# Side-chain swaps in a minibinder against a Lokiarchaeota S33 domain protein

The target was a serine aminopeptidase S33 domain-containing protein from Candidatus Lokiarchaeota archaeon Loki_b31. Its binding site comprised largely hydrophobic strands and the surrounding helices and loops.

Target sequence: MGYSFLVFNFRGYRSSQGEVSITSQVSDSIKIIEFVIKMAERNVFNLNSVNLLAHDFGAYVALILNSKINFLNRMLLISPIINLEKHVYHIDFSKSLRYINQFLPGNVKGIENVDEFIKKTKNELKTKSYQIKEVLKQLNCKTLRIVIGNLDKITPVNEITEIVQNSINNLDLVIIDNMDHEIIQEEEVEKIHEEIKNFFKF

Starting minibinder, 77 residues: MPPRPVVIFIFSSPIPNFPYPNAEEIFDEESGLDILIFKKFPDSAEEVRRRFRRFRREYGDDDEVSLESFLVYLLSE

Modelled complex:
């Protein structure tokens, strides 16, 4: 019996309707959880064997989701965004959004007015359930691993190490040499593939 | 600039007659979301390397090159 992998398009990306926000991405993830629960009730799969894999912003959403539901088994987060509260004030955050609007119009819905999007995001981050400090007080999955590269400047090793050292249970940190945040080099991808296989016991 | 965020749910199906075919797109009316289900994941480093080189050749000079997009590419085989 093999594994099944479920992927979905978040609201505001590609052909999906709606606009991008922390709230909409969390809401979409919860709707997928409701779909998963319905399929488990129909004996399609076993609910206590549901695992998660995510990178970057998806990993941030996965952390929030994990604080809201209690049946997740194994969760592997690669280079999770843990400092969005700081990033929204950095000029590079706004520059990236303006680049998308100029060179990739229509790819991401809801960022057309960058200043308004950033203001909305700052307001969302006032919600305690979206703050990493609060989210990490509620680690509901059975086993959590965070993988980070030692060259990552967006999720720095020192910041994630401090967070992990203050965690209570079932949290593990793996630091990979010569790996940055984006993980788009062949050697990095090969290392990540091995981590995925080993963690989920494929 | 955020790439397309991806959260991948991974589970073992205990039911032999799983109602969805391998590598299928499903529109869930209740959520209003498109759901993709895949049943294969490459287990050899050599295969992953070959697929990554193909992925980079096909998509290599635009903003869609990300770990997330490659993982979905791997799953879609």
């Amino acid at each position: 019996m093999g594994y099944s992998f479920l992927v979905f398009n978040f609201r505001g990306y590609r052909s999906s309707q709606g606009e991008v926000s922390i709230t909409s991405q969390v809401s979409d993830s919860i709707k997928i959880i409701e779909f998963v629960i319905k399929m488990a009730e129909r004996n399609v799969f076993n609910l206590n064997s549901v695992n998660l894999l995510a990178h970057d912003f998806g990993a941030y959403v996965a952390l929030i989701l994990n604080s809201k539901i209690n049946f997740l088994n194994r969760m592997l987060l690669i280079s999770p965004i843990i400092n969005l509260e700081k990033h929204v004030y950095h000029i590079d955050f706004s520059k990236s959004l303006r680049y998308i609007n100029q060179f990739l119009p229509g790819n991401v819905k809801g960022i057309e007015n960058v200043d308004e999007f950033i203001k909305k995001t700052k307001n969302e981050l006032k919600t305690k359930s979206y703050q990493i400090k609060e989210v990490l007080k509620q680690l509901n999955c059975k086993t959590l691993r965070i993988v980070i590269g030692n060259l990552d400047k967006i999720t720095p090793v020192n910041e994630i190490t401090e967070i992990v050292q203050n965690s209570i249970n079932n949290l593990d940190l793996v630091i990979i040499d010569n790996m940055d945040h984006e993980i788009i080099q062949e050697e990095e991808v090969e290392k990540i593939h091995e981590e995925i296989k080993n963690f989920f016991k494929f | 600039m955020p790439p397309r965020p991806v959260v991948i749910f991974i589970f073992s199906s205990p039911i032999p007659n799983f109602p969805y075919p391998n590598a299928e797109e499903i529109f869930d009316e209740e959520s209003g979301l498109d759901i993709l289900i895949f049943k294969k994941f490459p287990d050899s480093a050599e295969e992953v390397r070959r697929r990554f080189r193909r992925f980079r050749r096909e998509y290599g000079d635009d903003d869609e090159v990300s770990l997330e997009s490659f993982l979905v590419y791997l799953l879609s085989e």

All structures and binding effects described here were computed, and none is an experimental finding.

## Phe38Leu

Swapping in Phe38Leu gave a weaker predicted binder than the starting design. This strand position kept its backbone hydrogen bond to target Phe5 but lost its packing against target Val7, which the shorter leucine probably could not reach.

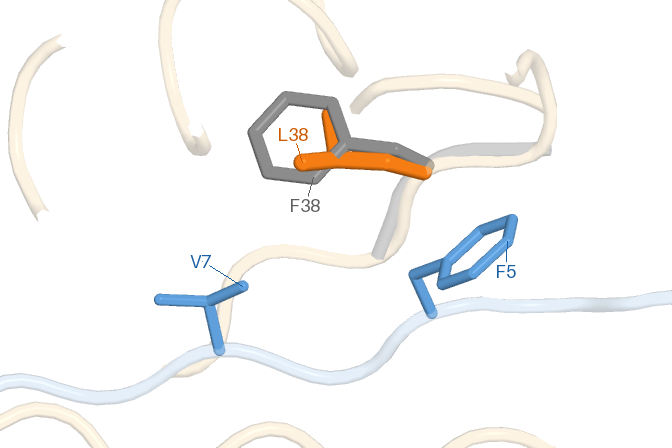
Phe38Leu, with the old side chain in gray, the new one in orange and target Phe5 and Val7 in blue. Dashes in these pictures mark polar contacts in a single prediction; the discussion ignores those that don't recur across predictions.

## Pro42Tyr

When Pro42Tyr was applied, predicted binding weakened. The loop proline had hydrogen-bonded to target His193 through its backbone; tyrosine also bonded to His193 and packed against it and target Ile196, Lys197 and Phe202. However, binder Phe38 and Phe41 lost target Val7 and Phe5, respectively, suggesting that the swap disturbed its neighbours.

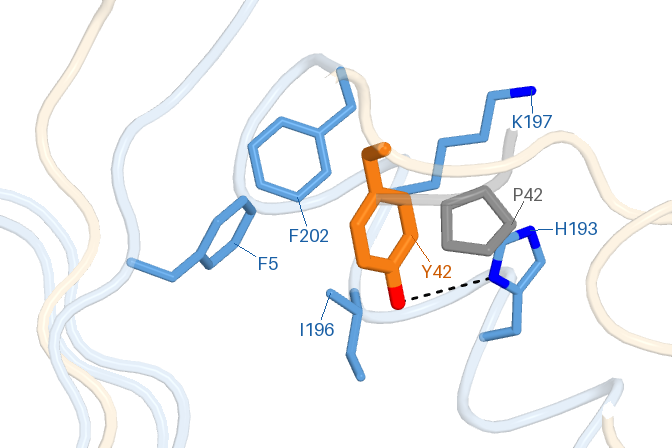
Pro42Tyr beside target His193, Ile196, Lys197 and Phe202.

## Val48Leu

Val48Leu left the modelled complex about as stable as before. In the binder's first helix, valine had touched target His193, and leucine also reached target Val189 and Glu190. The extra contact brought no evident benefit, and valine was retained.

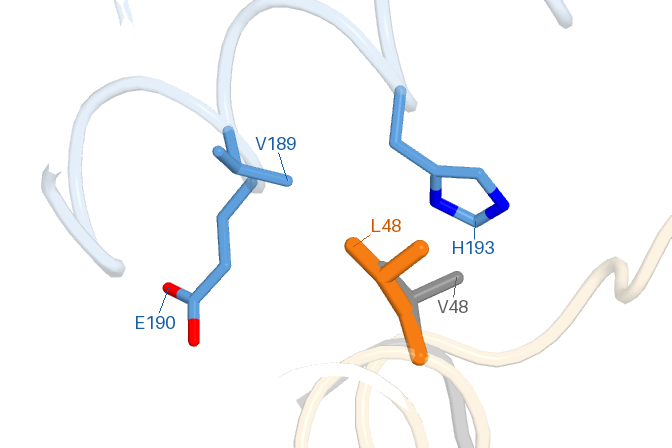
Val48Leu with target Val189, Glu190 and His193.

## Leu67Trp

Checked in silico, Leu67Trp looked like a downgrade. This position in the second helix kept target His55, Ile78, Ile183 and Ile192 and added Ile196. Tryptophan may have been too bulky for the pocket, although the contacts alone did not explain the loss.

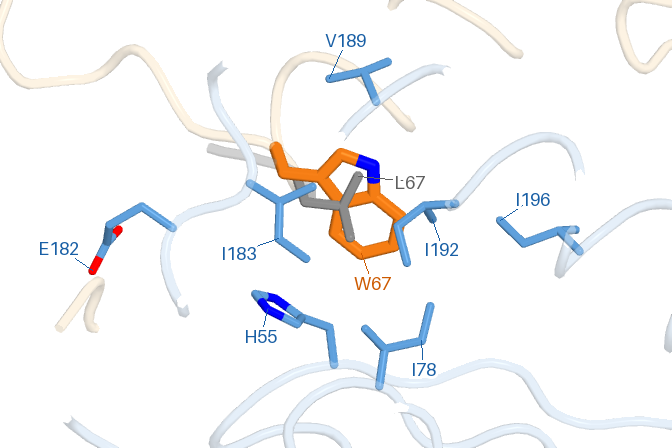
Leu67Trp among target His55, Ile78, Ile183, Ile192 and Ile196.

## Tyr20Phe/Asp28Asn/Phe52Met

Versus the running best, Tyr20Phe/Asp28Asn/Phe52Met was predicted to bind worse. Loop residue 20 moved from target Phe35 and Met39 to Arg42, and strand residue 28 also lost Phe35. In the first helix, Met52 kept target Glu186 and Val189 but lost Ile184 and Gln185. Any of these losses could have contributed.

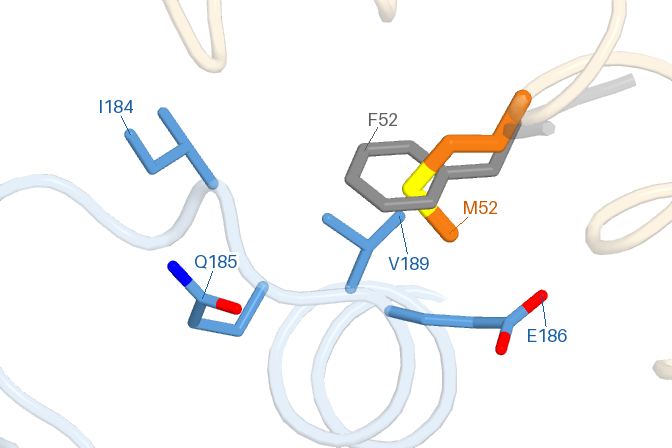
Phe52Met with target Ile184, Gln185, Glu186 and Val189.

## Ile15Thr/Asp34Ser/Phe52Ser

Swapping in Ile15Thr/Asp34Ser/Phe52Ser gave a weaker predicted binder. Strand residue 34 gained backbone hydrogen bonds to target Asn9 and Ser16. Loop residue 15, however, largely withdrew from target Asn43 and Val44, and binder Ser52 only grazed target Glu186. Losing hydrophobic packing plausibly outweighed the new bonds.

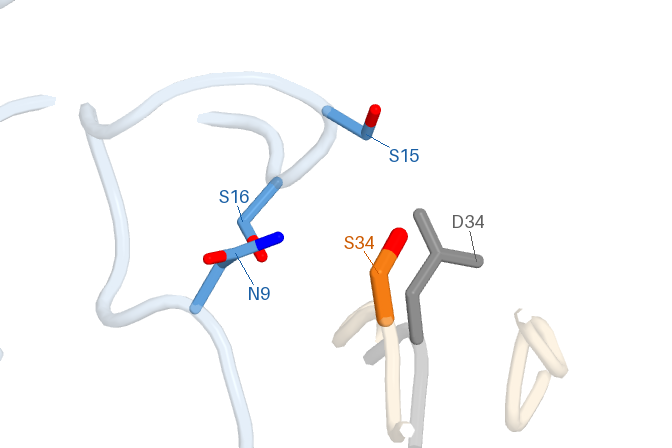
Asp34Ser near target Asn9, Ser15 and Ser16.

## Glu30Asp/Ile37Phe/Ser66Gln

With Glu30Asp/Ile37Phe/Ser66Gln applied, binding was expected to weaken. Strand residue 37, previously peripheral, packed against target Leu6, Phe35 and Met39. In the binder's loops, the shorter Asp30 lost the salt bridge to target Lys38, and Gln66 found no lasting partner. The individual effects were not separated.

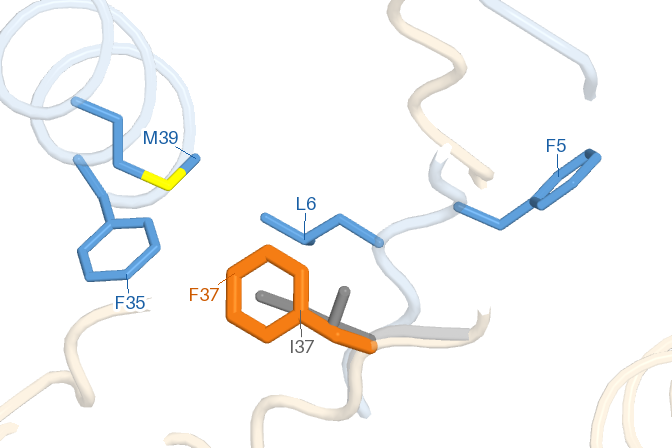
Ile37Phe with target Phe5, Leu6, Phe35 and Met39.

## Arg4Met/Ile10Leu/Leu67Phe

Arg4Met/Ile10Leu/Leu67Phe destabilized the modelled complex, so the starting design remained the running best. Loop residue 4 traded a hydrogen bond to target Asn9 for packing against Tyr13. Strand residue 10 added target Tyr3 and Leu52, while binder Phe67 kept leucine's partners. The lost bond or the lower strand preference of Leu10 may have mattered.

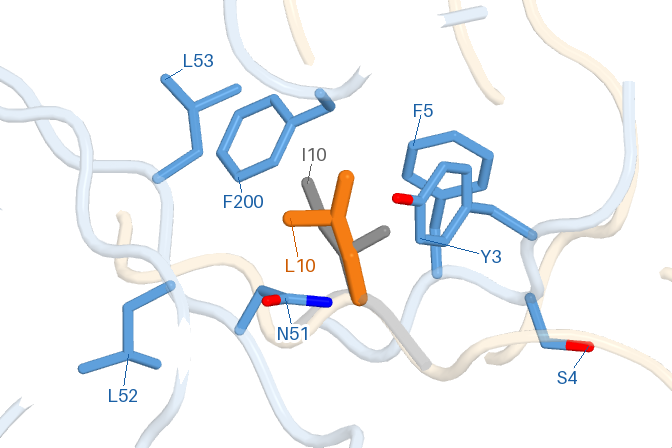
Ile10Leu among target Tyr3, Phe5, Asn51, Leu52 and Phe200.

## Phe52Tyr/Leu67Phe/Glu68Gly

In silico, Phe52Tyr/Leu67Phe/Glu68Gly looked like an upgrade and became the running best. Binder Tyr52 preserved most of the ring's packing and added a hydrogen bond to the backbone of target Ile184, while binder Phe67 gained target Val189. In the same helix, Gly68 bonded to target His55 through its backbone and removed a negative charge near target Asp56. No swap could be credited alone.

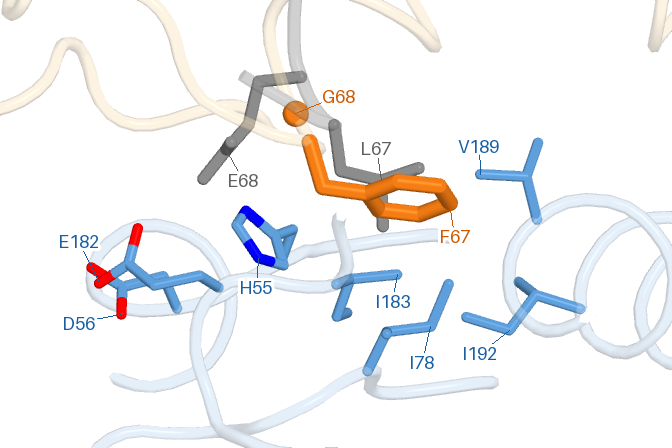
Leu67Phe and Glu68Gly with target His55, Asp56, Ile78, Ile183, Val189 and Ile192.

## Pro3Leu

Versus the new running best, Pro3Leu was predicted to bind about equally well and was not kept. This loop residue exchanged target Phe57 for Ile100, while binder Pro2 lost target Leu97 and Val108. The gains and losses appeared to balance.

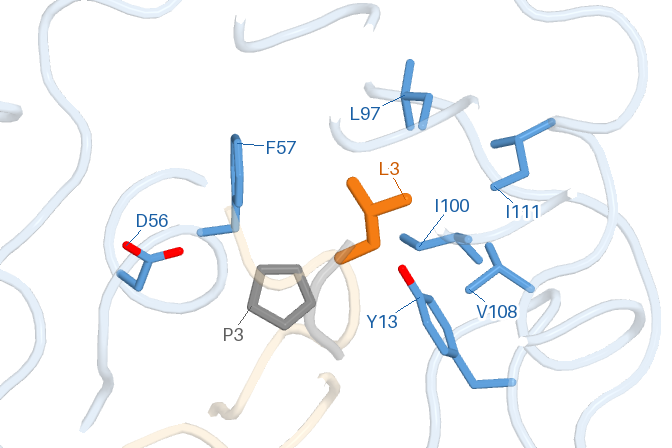
Pro3Leu near target Phe57, Leu97, Ile100 and Val108.

## Glu30Asp/Phe38Tyr/Leu75Phe

Swapping in Glu30Asp/Phe38Tyr/Leu75Phe gave a far weaker predicted binder. Binder Asp30 kept the salt bridge to target Lys38 this time, binder Tyr38 added packing against target Phe5, and Phe75 in the second helix added target Leu53. Elsewhere, binder Gly32 lost its backbone bond to target Gln17, but the contacts did not readily explain so large a decline.

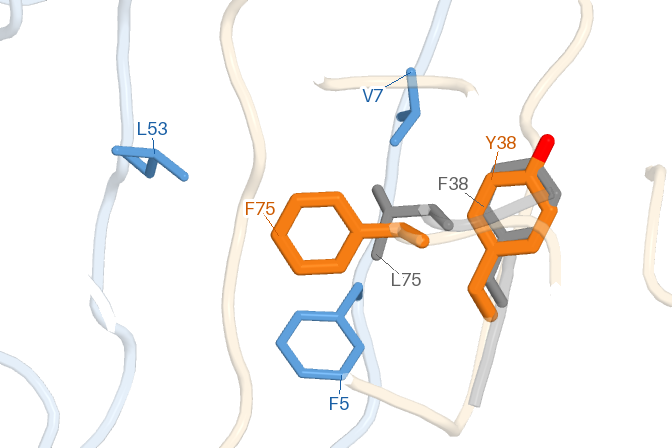
Phe38Tyr and Leu75Phe with target Phe5, Val7 and Leu53.

## Ser13Asp

When Ser13Asp was applied, predicted binding strengthened, and the swap was carried forward. The loop serine had shared a backbone hydrogen bond with target Gly2, whereas aspartate only brushed target Asn9 and Tyr13. The pose shifted, bringing binder Pro3 against target Asn43, Phe45 and Asn46. The gain probably reflected this rearrangement more than any contact made by aspartate.

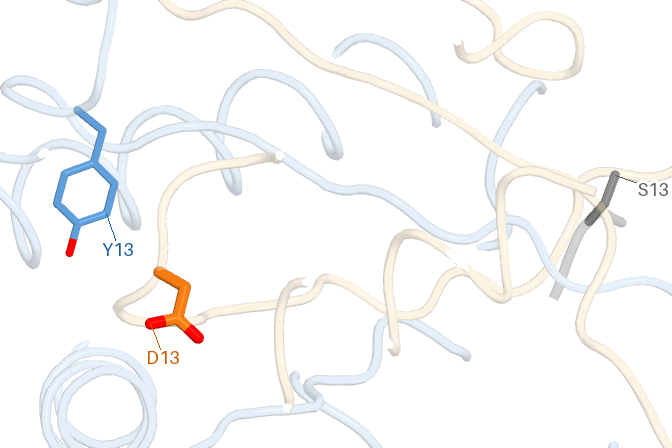
Ser13Asp near target Tyr13, with the old binder laid onto the new pose.

## Val6Leu

Val6Leu left predicted stability essentially unchanged and was set aside. This strand residue kept its backbone bonds to target Ser49 and Asn51 and exchanged target Val50 for Phe5 and Val36. Binder Ile8 lost target Val36, suggesting that packing was merely redistributed.

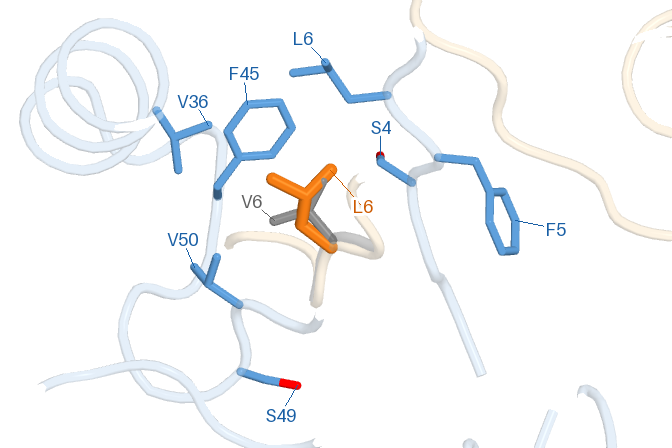
Val6Leu among target Ser4, Phe5, Val36, Phe45 and Val50.

## Phe38Met

Checked in silico, Phe38Met looked like a wash, and phenylalanine stayed. Methionine preserved both the backbone bond to target Phe5 and the packing against target Val7. Its long, flexible side chain apparently supplied the reach that leucine had lacked in the earlier design.

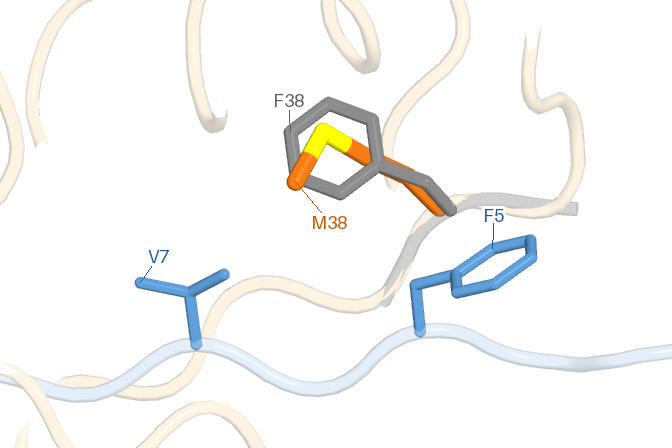
Phe38Met beside target Phe5 and Val7.

## Gly68Glu

Versus the running best, Gly68Glu was predicted to bind better and was adopted. Glycine had no persistent contact in the shifted pose, whereas the restored glutamate hydrogen-bonded to target His55 and packed against it. The earlier change to glycine may therefore have been carried by its companion swaps, or may have suited only the earlier pose.

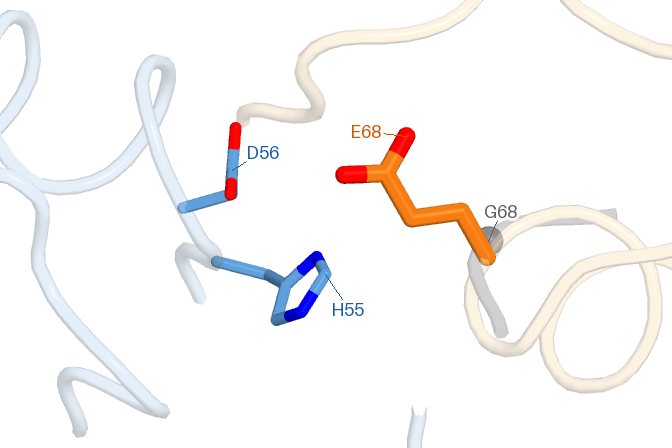
Gly68Glu with target His55 and Asp56.

## Phe67His

Swapping in Phe67His gave an about equally good predicted binder, and the variant was not kept. Histidine retained target Ile183 and Ile192 but lost His55 and Ile78. The pocket thus seemed to tolerate a smaller, more polar ring.

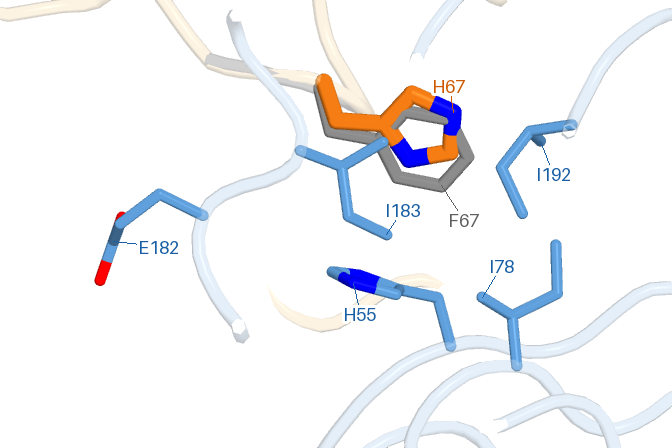
Phe67His among target His55, Ile78, Ile183 and Ile192.

## Ser13Asp/Phe52Tyr/Leu67Phe

The best design overall carried Ser13Asp/Phe52Tyr/Leu67Phe, with position 68 back at glutamate. It was predicted to bind far better than the start, with a confidently modelled interface. Its backbone pairing indicated that the binder's first strand now ran through the site in the opposite direction.

Final sequence: MPPRPVVIFIFSDPIPNFPYPNAEEIFDEESGLDILIFKKFPDSAEEVRRRYRRFRREYGDDDEVSFESFLVYLLSE

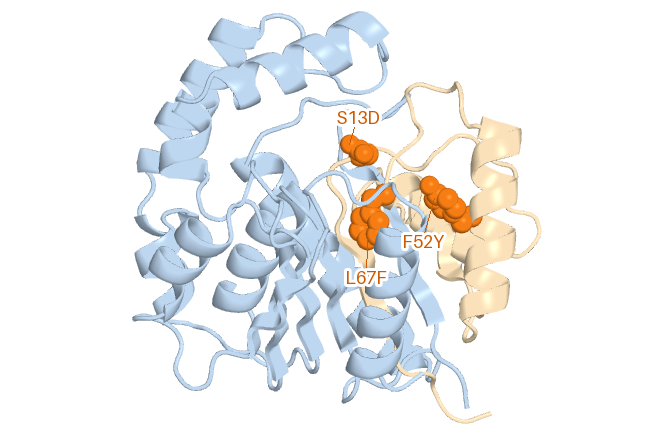
The final complex, with the target in pale blue, the binder in pale orange and side chains differing from the start as orange spheres.

## What the predictions favored

The predictions favored a hydrophobic binder strand at positions 6 to 10, paired through its backbone with the target strands around Leu6 and Leu53. Aspartate at binder position 13 favored the pose with this final pairing. Binder position 38 was best served by a nonpolar side chain able to reach target Val7, either phenylalanine or methionine.

In the binder's helices, the favored combination was tyrosine at 52 against target Ile184 and Val189, phenylalanine or histidine at 67 against target Ile183 and Ile192, and glutamate at 68 against target His55. Salt bridges joined binder Glu30 to target Lys38, and binder Arg49 and Arg53 to target Glu186.

The predictions argued against leucine at binder position 38, tyrosine at 42 and tryptophan at 67. Removing the ring at 52 or shortening Glu30 also accompanied weaker predicted binding, though only in combined variants. Added bulk and extra contacts were not reliable signs of a predicted gain.